# Shaping a minibinder for an anti-sigma-factor antagonist

The target is an anti-sigma-factor antagonist from Thioalkalivibrio, or possibly one domain of it: MLEGATLRFSGPLTFATAPALMARGEELLPRLPPSAALDLSGATRVDSAGIALLVEFWRQRERAGARLVWTAVPEDLRPLLVLYRLEELLGPDPAV

The starting binder has 64 residues: MKSIEEIAFELAELFGWEVFYDEDGDVAYVFRDPNGNVADEGKVKDLSPENIKFLEKLYERFLQ

The predicted pose of the binder on its target:
Amino acid sequence: MLEGATLRFSGPLTFATAPALMARGEELLPRLPPSAALDLSGATRVDSAGIALLVEFWRQRERAGARLVWTAVPEDLRPLLVLYRLEELLGPDPAV
Amino acid sequence: MKSIEEIAFELAELFGWEVFYDEDGDVAYVFRDPNGNVADEGKVKDLSPENIKFLEKLYERFLQ
């Protein structure tokens, strides 16, 4: 779902859902402005395959010369981001 | 021309996934949630075409 400079996800971000979400991202990400955000406020579950998908979305934007940051990241996801040394993908986080 | 199993091992090294040979000699995987609980597991040889395509796309984008 596109809302201006933000692409919002809802539902599970897991190995089971990742293929469909990747296909949607390939369709929608090129349509975002050069500086845009993934809004994760609707993510209900995330596993390490879901994290790989989010990194892939960032990678797609980077290869196109654009930026993509993650916003509204669920707090229980942050330890995985730290574990994978991916904190730099986070945008300005108003929560902390 | 890498096999899907080889792709899975290389992605596991990059993303920290648990991919290994199981008791049957097959390549297996485990995905965990942030609390360390198993969220999904199985054998690479049993992956759906959609899961295989997902892994191949990650490989292409990050390892080629």
């Amino acid at each position: 779902m596109l809302e201006g400079a933000t692409l919002r996800f809802s539902g599970p971000l897991t190995f089971a859902t990742a293929p469909a979400l990747m296909a949607r991202g390939e369709e929608l990400l090129p349509r975002l402005p050069p500086s845009a955000a993934l809004d994760l406020s609707g993510a209900t579950r995330v596993d390490s395959a879901g994290i790989a998908l989010l990194v892939e979305f960032w990678r797609q934007r980077e290869r196109a010369g654009a930026r993509l940051v993650w916003t509204a990241v669920p707090e229980d996801l942050r330890p995985l981001l730290v574990l994978y040394r991916l904190e730099e993908l986070l945008g300005p986080d108003p929560a902390v | 021309m890498k096999s899907i199993e080889e792709i899975a091992f290389e992605l596991a090294e990059l993303f920290g996934w648990e991919v290994f040979y199981d008791e049957d000699g097959d390549v297996a995987y485990v995905f965990r949630d942030p609390n360390g609980n198993v969220a999904d597991e199985g054998k690479v040889k049993d992956l759906s075409p959609e899961n295989i395509k997902f892994l191949e796309k990650l490989y292409e984008r990050f390892l080629q």

The target site is mostly helical, spanning A18 to E26, S48 to Q60 and D76 to L89, with loops supplying F15, R45 and D47. Both chains have an F15; substitutions always refer to the binder. All structures and outcomes here come from computation, not measurement.

## Round 1

Q: What is the expected binding outcome of F31->T with F62->V?

A: Probably little change, so the start remains the running best. On the binder's second strand, T31 gives up target A49 but hydrogen-bonds to D47. On its second helix, V62 loses target V55 and only grazes E56 and R59. Gains and losses may cancel.

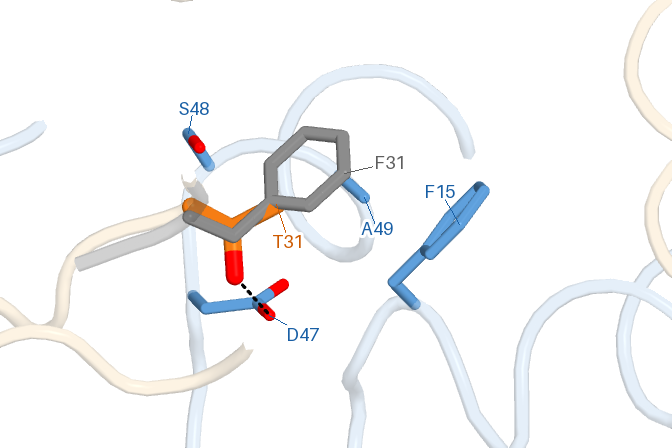
F31->T beside target F15, D47 and A49, with the old side chain gray, the new orange and the target blue. These views use one predicted model apiece and draw its polar contacts as dashes; a bond that most other predictions lack is treated as absent in the text.

## Round 2

Q: With P34->I and N51->Q, is predicted binding stronger or weaker than the running best's?

A: Stronger, and both are kept. Loop residue I34 adds target P79 to proline's contacts with D76 and L80, while helical Q51 reaches P19 as well as F15. Either longer side chain could help, as could a new salt bridge from binder D33 to target R45.

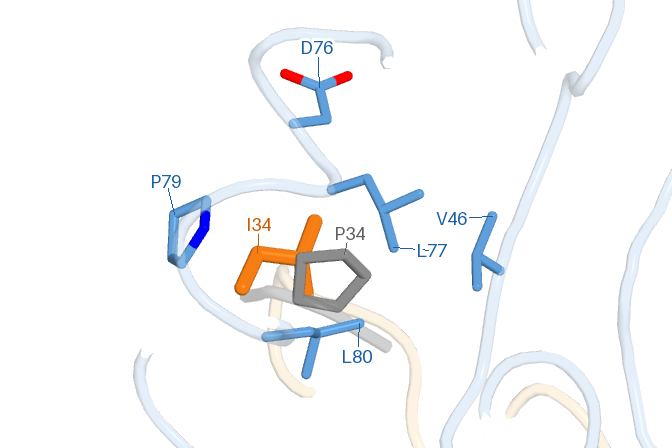
P34->I near target D76, P79 and L80.

## Round 3

Q: True or false: W17->F is predicted to outperform the running best.

A: True, and it is carried forward. This loop position loses its hydrogen bond to target S48 but still covers S48 and A49 and now touches A52. A flat ring plausibly suits these small side chains.

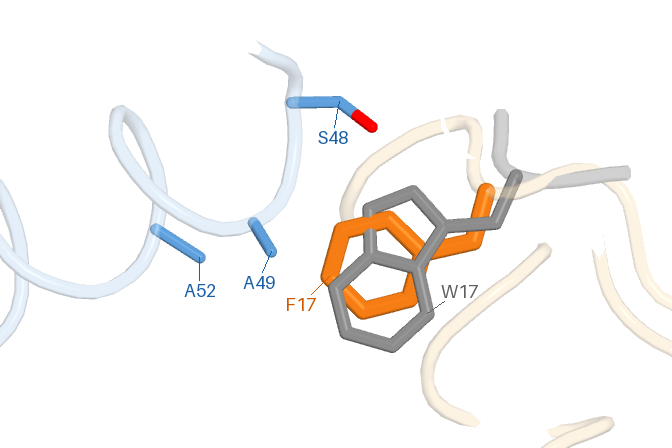
W17->F near target S48, A49 and A52.

## Round 4

Q: Does F17->M undermine the running best's predicted binding?

A: Yes, so F17 stays. Methionine leaves target A49 and A52 and only brushes S48. A flexible chain seems a poor replacement for a broad ring.

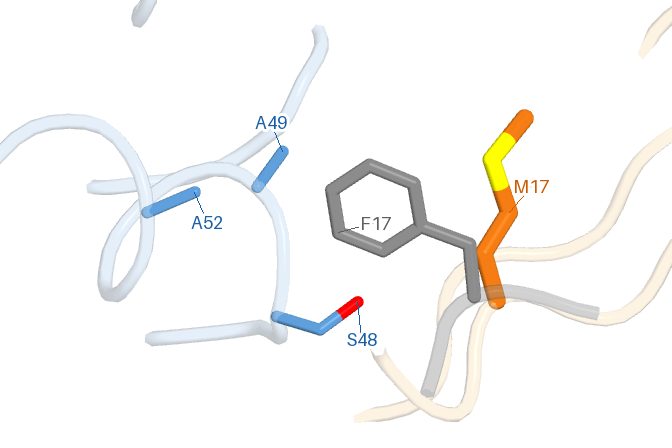
F17->M near target S48, A49 and A52.

## Round 5

Q: What is the expected outcome of D40->S with K57->Y?

A: Probably improved binding; both are adopted. On the second helix, Y57 trades lysine's salt bridge with target E26 for contact across M22, E26 and E56. On the third strand, S40 still touches target F15, without placing a charge beside that ring. Either could explain the gain.

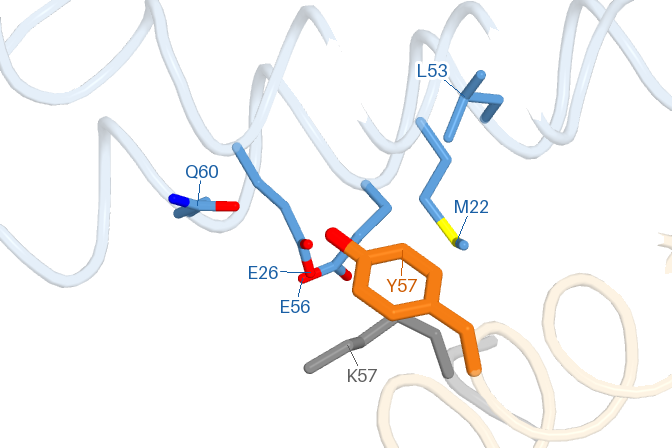
K57->Y near target M22, E26 and E56.

## Round 6

Q: Do G16->L, R32->Y and F54->L make a stronger or a weaker predicted binder?

A: A much weaker one, and they are dropped. Helical F54 touches target F15, A18, P19, A49 and L53; leucine retains only L53. Loop residue L16 reaches target L80, but its neighbor F17 loses its contacts, and Y32 merely skims target D47. Losing the F54 ring is a plausible, unisolated cause.

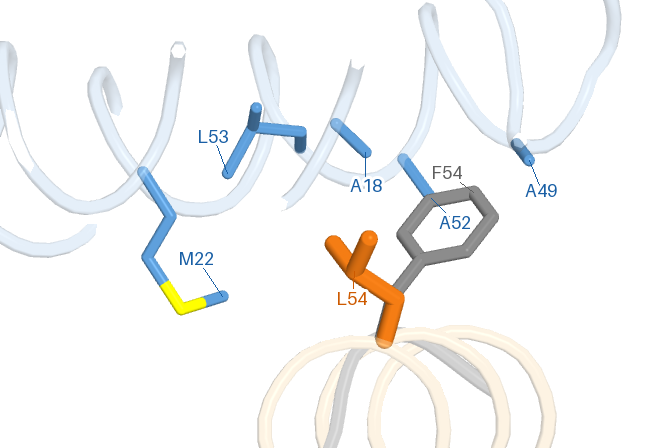
F54->L near target A18, A49 and L53, with the old binder laid onto the new pose.

## Round 7

Q: True or false: F15->H, F17->K and F31->L together should outperform the running best.

A: False; they are predicted to do far worse and are discarded. The original rings meet target A52 (binder F15, first helix), S48 and A49 (F17), and F15, D47 and A49 (F31). The variant cannot be placed reliably, so its contacts offer no explanation.

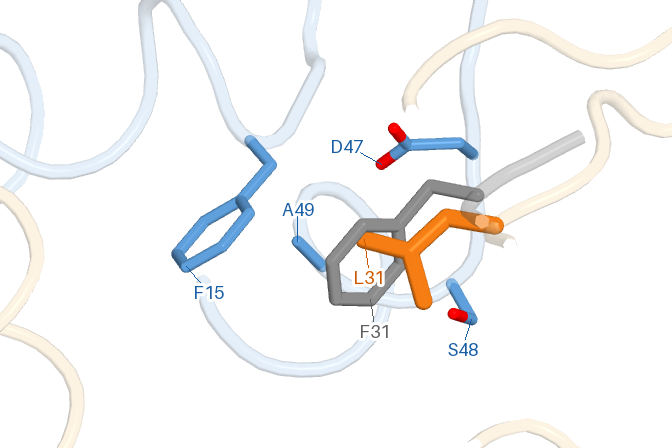
F31->L near target F15, D47 and A49.

## Round 8

Q: Do F31->I, Q51->A and Y57->N undermine predicted binding?

A: Yes, so none is kept. I31 loses target A49, N57 holds M22 but loses E26 and E56, and A51 still touches F15. Reduced coverage may be responsible, although position 31 also loses A49 in round 1's tie.

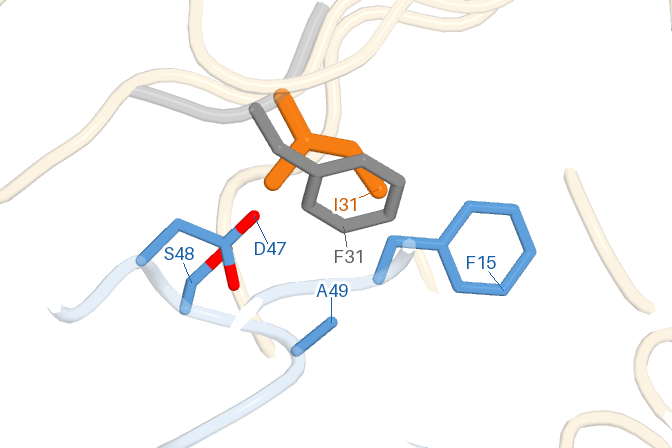
F31->I near target F15, D47 and A49.

## Round 9

Q: What is the expected outcome of A39->G with R61->L?

A: Probably much diminished binding; both are rejected. Helical R61 forms a salt bridge with target E56 and a hydrogen bond involving the backbone with R59, whereas leucine only touches Q60. G39 loses alanine's faint contacts and may loosen the third strand.

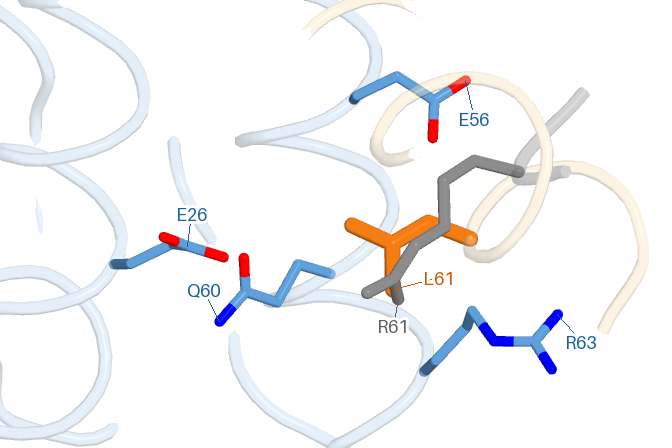
R61->L near target E56, Q60 and R63.

## Round 10

Q: With F17->W, A39->L and R61->K, is predicted binding stronger or weaker?

A: Much stronger, giving a new running best. W17 regains its hydrogen bond to target S48 and reaches Y84. L39 rests against target R45, which alanine only grazes. K61 lacks the salt bridge but keeps its contacts with target E56 and R59, and no longer crowds positive R63. Since phenylalanine beats tryptophan in round 3, the gain may come from the other substitutions or the changed context.

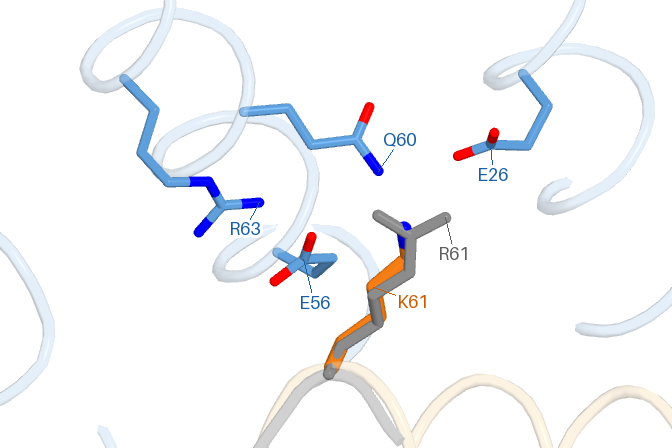
R61->K near target E56, Q60 and R63.

## Round 11

Q: True or false: L47->A is predicted to outperform the running best.

A: False, the two roughly tie, and L47 stays. This loop position loses touch with target F15, while binder Q51 gains a hydrogen bond to that residue's backbone. The leucine contact appears replaceable.

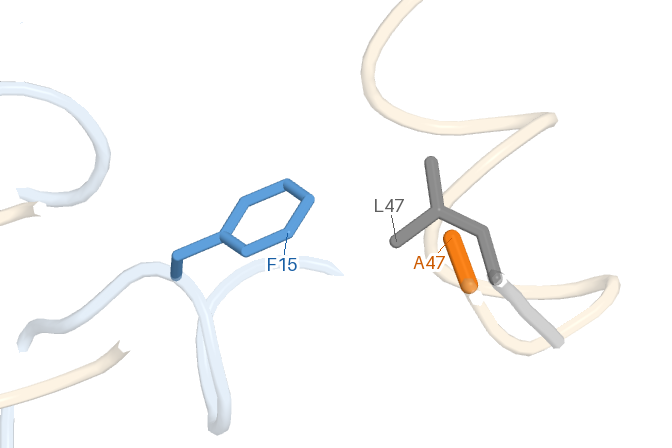
L47->A near target F15.

## Round 12

Q: Does K61->D undermine predicted binding?

A: Yes, severely, so K61 stays. Aspartate forms salt bridges with target R59 and R63 but puts negative charge beside E56, and binder Y57 loses its hydrogen bond to target E26. Repulsion may outweigh the new bridges.

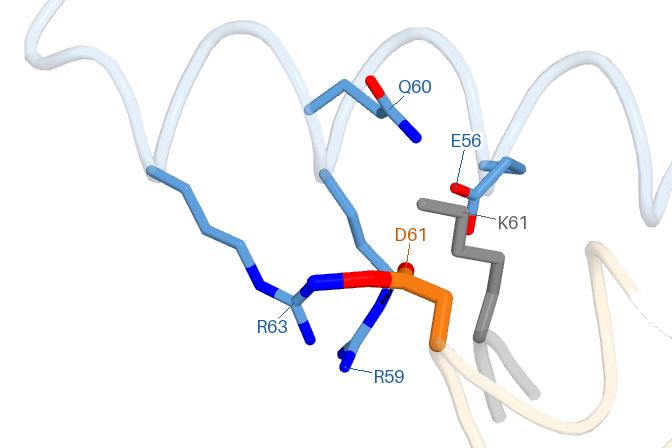
K61->D near target E56, R59 and R63.

## Round 13

Q: What is the expected outcome of I34->P?

A: Probably diminished binding, so I34 remains. Proline loses target P79, and contacts elsewhere with Y84 and L89 disappear. This reversal suggests that isoleucine contributes to round 2's gain.

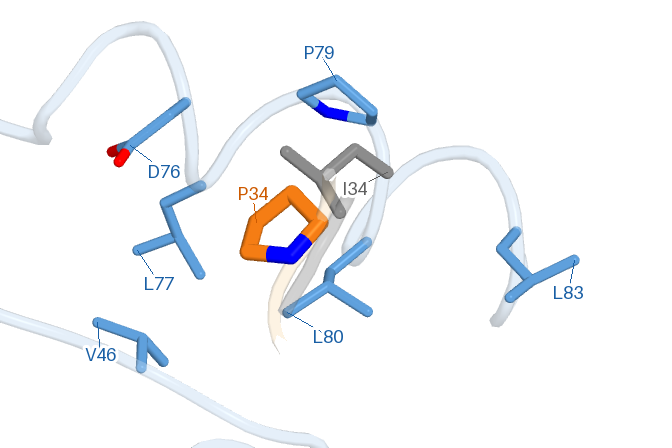
I34->P near target D76, P79 and L80.

## Round 14

Q: Do F54->Y, L58->F and F62->Y make a stronger or a weaker predicted binder?

A: A far weaker one, and all are dropped. Along the second helix, Y54 hydrogen-bonds to target A49's backbone but loses L53, and F58 adds E56 to its A52 contact. Y62 trades target V55, R59 and L89 for hydrogen bonds to E56 and R63. Extra bulk and hydroxyls may disturb a close nonpolar fit.

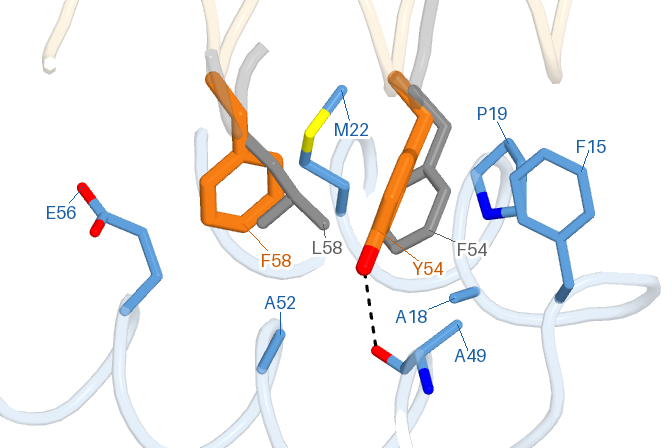
F54->Y and L58->F near target F15, A49, A52 and E56.

## Round 15

Q: True or false: F15->E with L39->I should outperform the running best.

A: False; predicted binding falls sharply, and neither is kept. Binder F15 lies against target A52 and L86, a nonpolar patch that charged glutamate hardly reaches and probably suits poorly. I39 shifts from target R45 to T14 and D47, which may also matter.

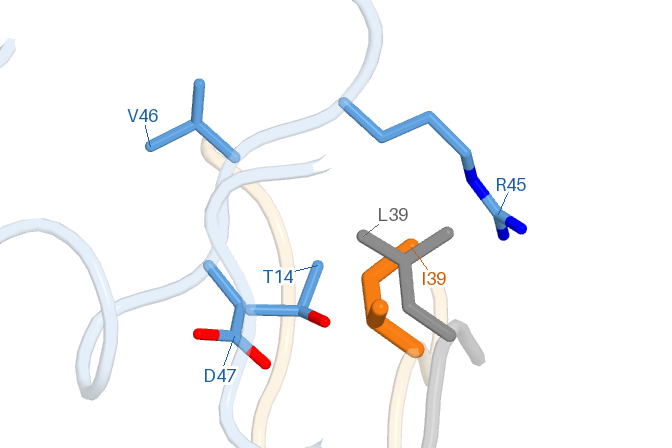
L39->I near target T14, R45 and D47.

## Round 16

Q: Does I34->L undermine predicted binding?

A: Yes, so I34 stays. Leucine keeps target L80 but loses D76 and P79. The side chains are isomers, so isoleucine's branch near the backbone probably makes the difference.

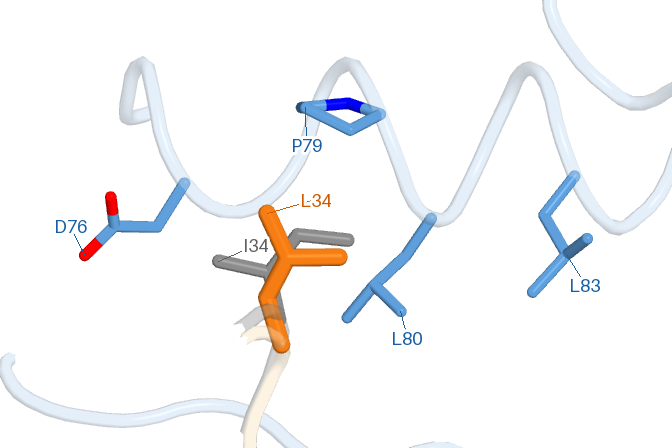
I34->L near target D76, P79 and L80.

## Round 17

Q: What is the expected outcome of G16->F, S40->I and Q51->Y?

A: Probably much diminished binding; all are rejected. F16 finds no lasting partner, I40 still touches target F15, and Y51 adds P19 and a hydrogen bond to that F15's backbone. The binder shifts, and its W17 loses the S48 hydrogen bond and Y84 contact, perhaps through crowding.

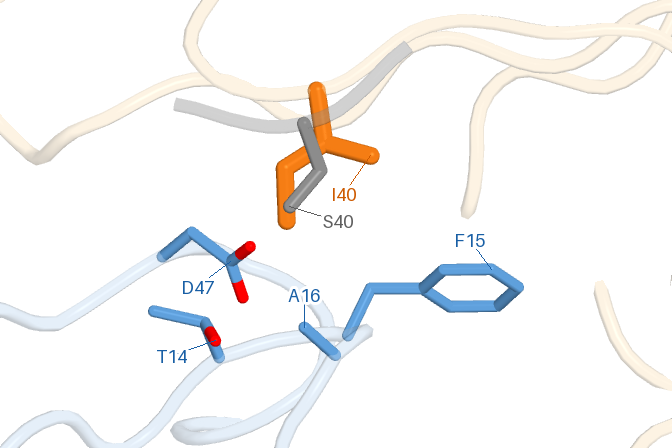
S40->I near target T14, F15 and D47.

## The final design

The best design comes from round 10 and is predicted to bind far better than the start, with a confidently modelled interface. It carries P34->I, A39->L, D40->S, N51->Q, K57->Y and R61->K, with W17 restored.

Its sequence is: MKSIEEIAFELAELFGWEVFYDEDGDVAYVFRDINGNVLSEGKVKDLSPEQIKFLEYLYEKFLQ

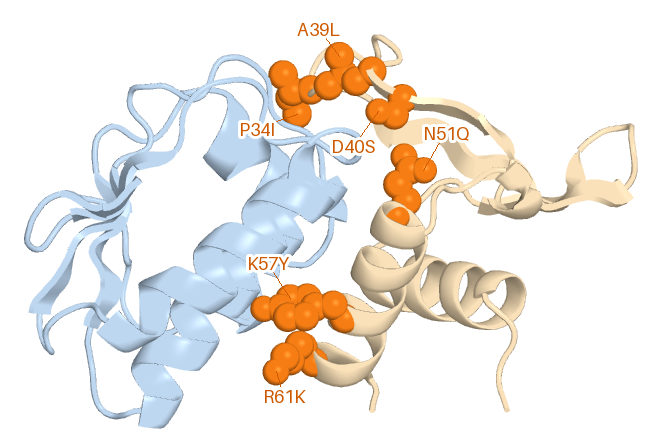
The final complex, with the target pale blue, the binder pale orange and side chains that differ from the start as orange spheres.

## What this target wants

The predictions favor surrounding target F15 with nonpolar side chains, including binder Y29, F31, F54 and L55, with F54 also reaching M22 and L53. Binder F15 and F62 cover the patches at target A52/L86 and V55/L89, though F62 can shrink with little net effect when F31->T accompanies it.

Single substitutions give the clearest guidance: an aromatic ring at binder position 17 over target S48 and A49, isoleucine at 34 against P79 and L80, and lysine rather than aspartate at 61 beside E56. Binder L39, S40, Q51 and Y57 are supported only in combination.

The predictions argue against methionine at binder position 17, proline or leucine at 34, and negative charge at 61. Less certainly, they disfavor polar residues at 15, replacing F54, and enlarging G16. New hydrogen bonds and salt bridges do not reliably improve predicted binding when existing contacts are lost.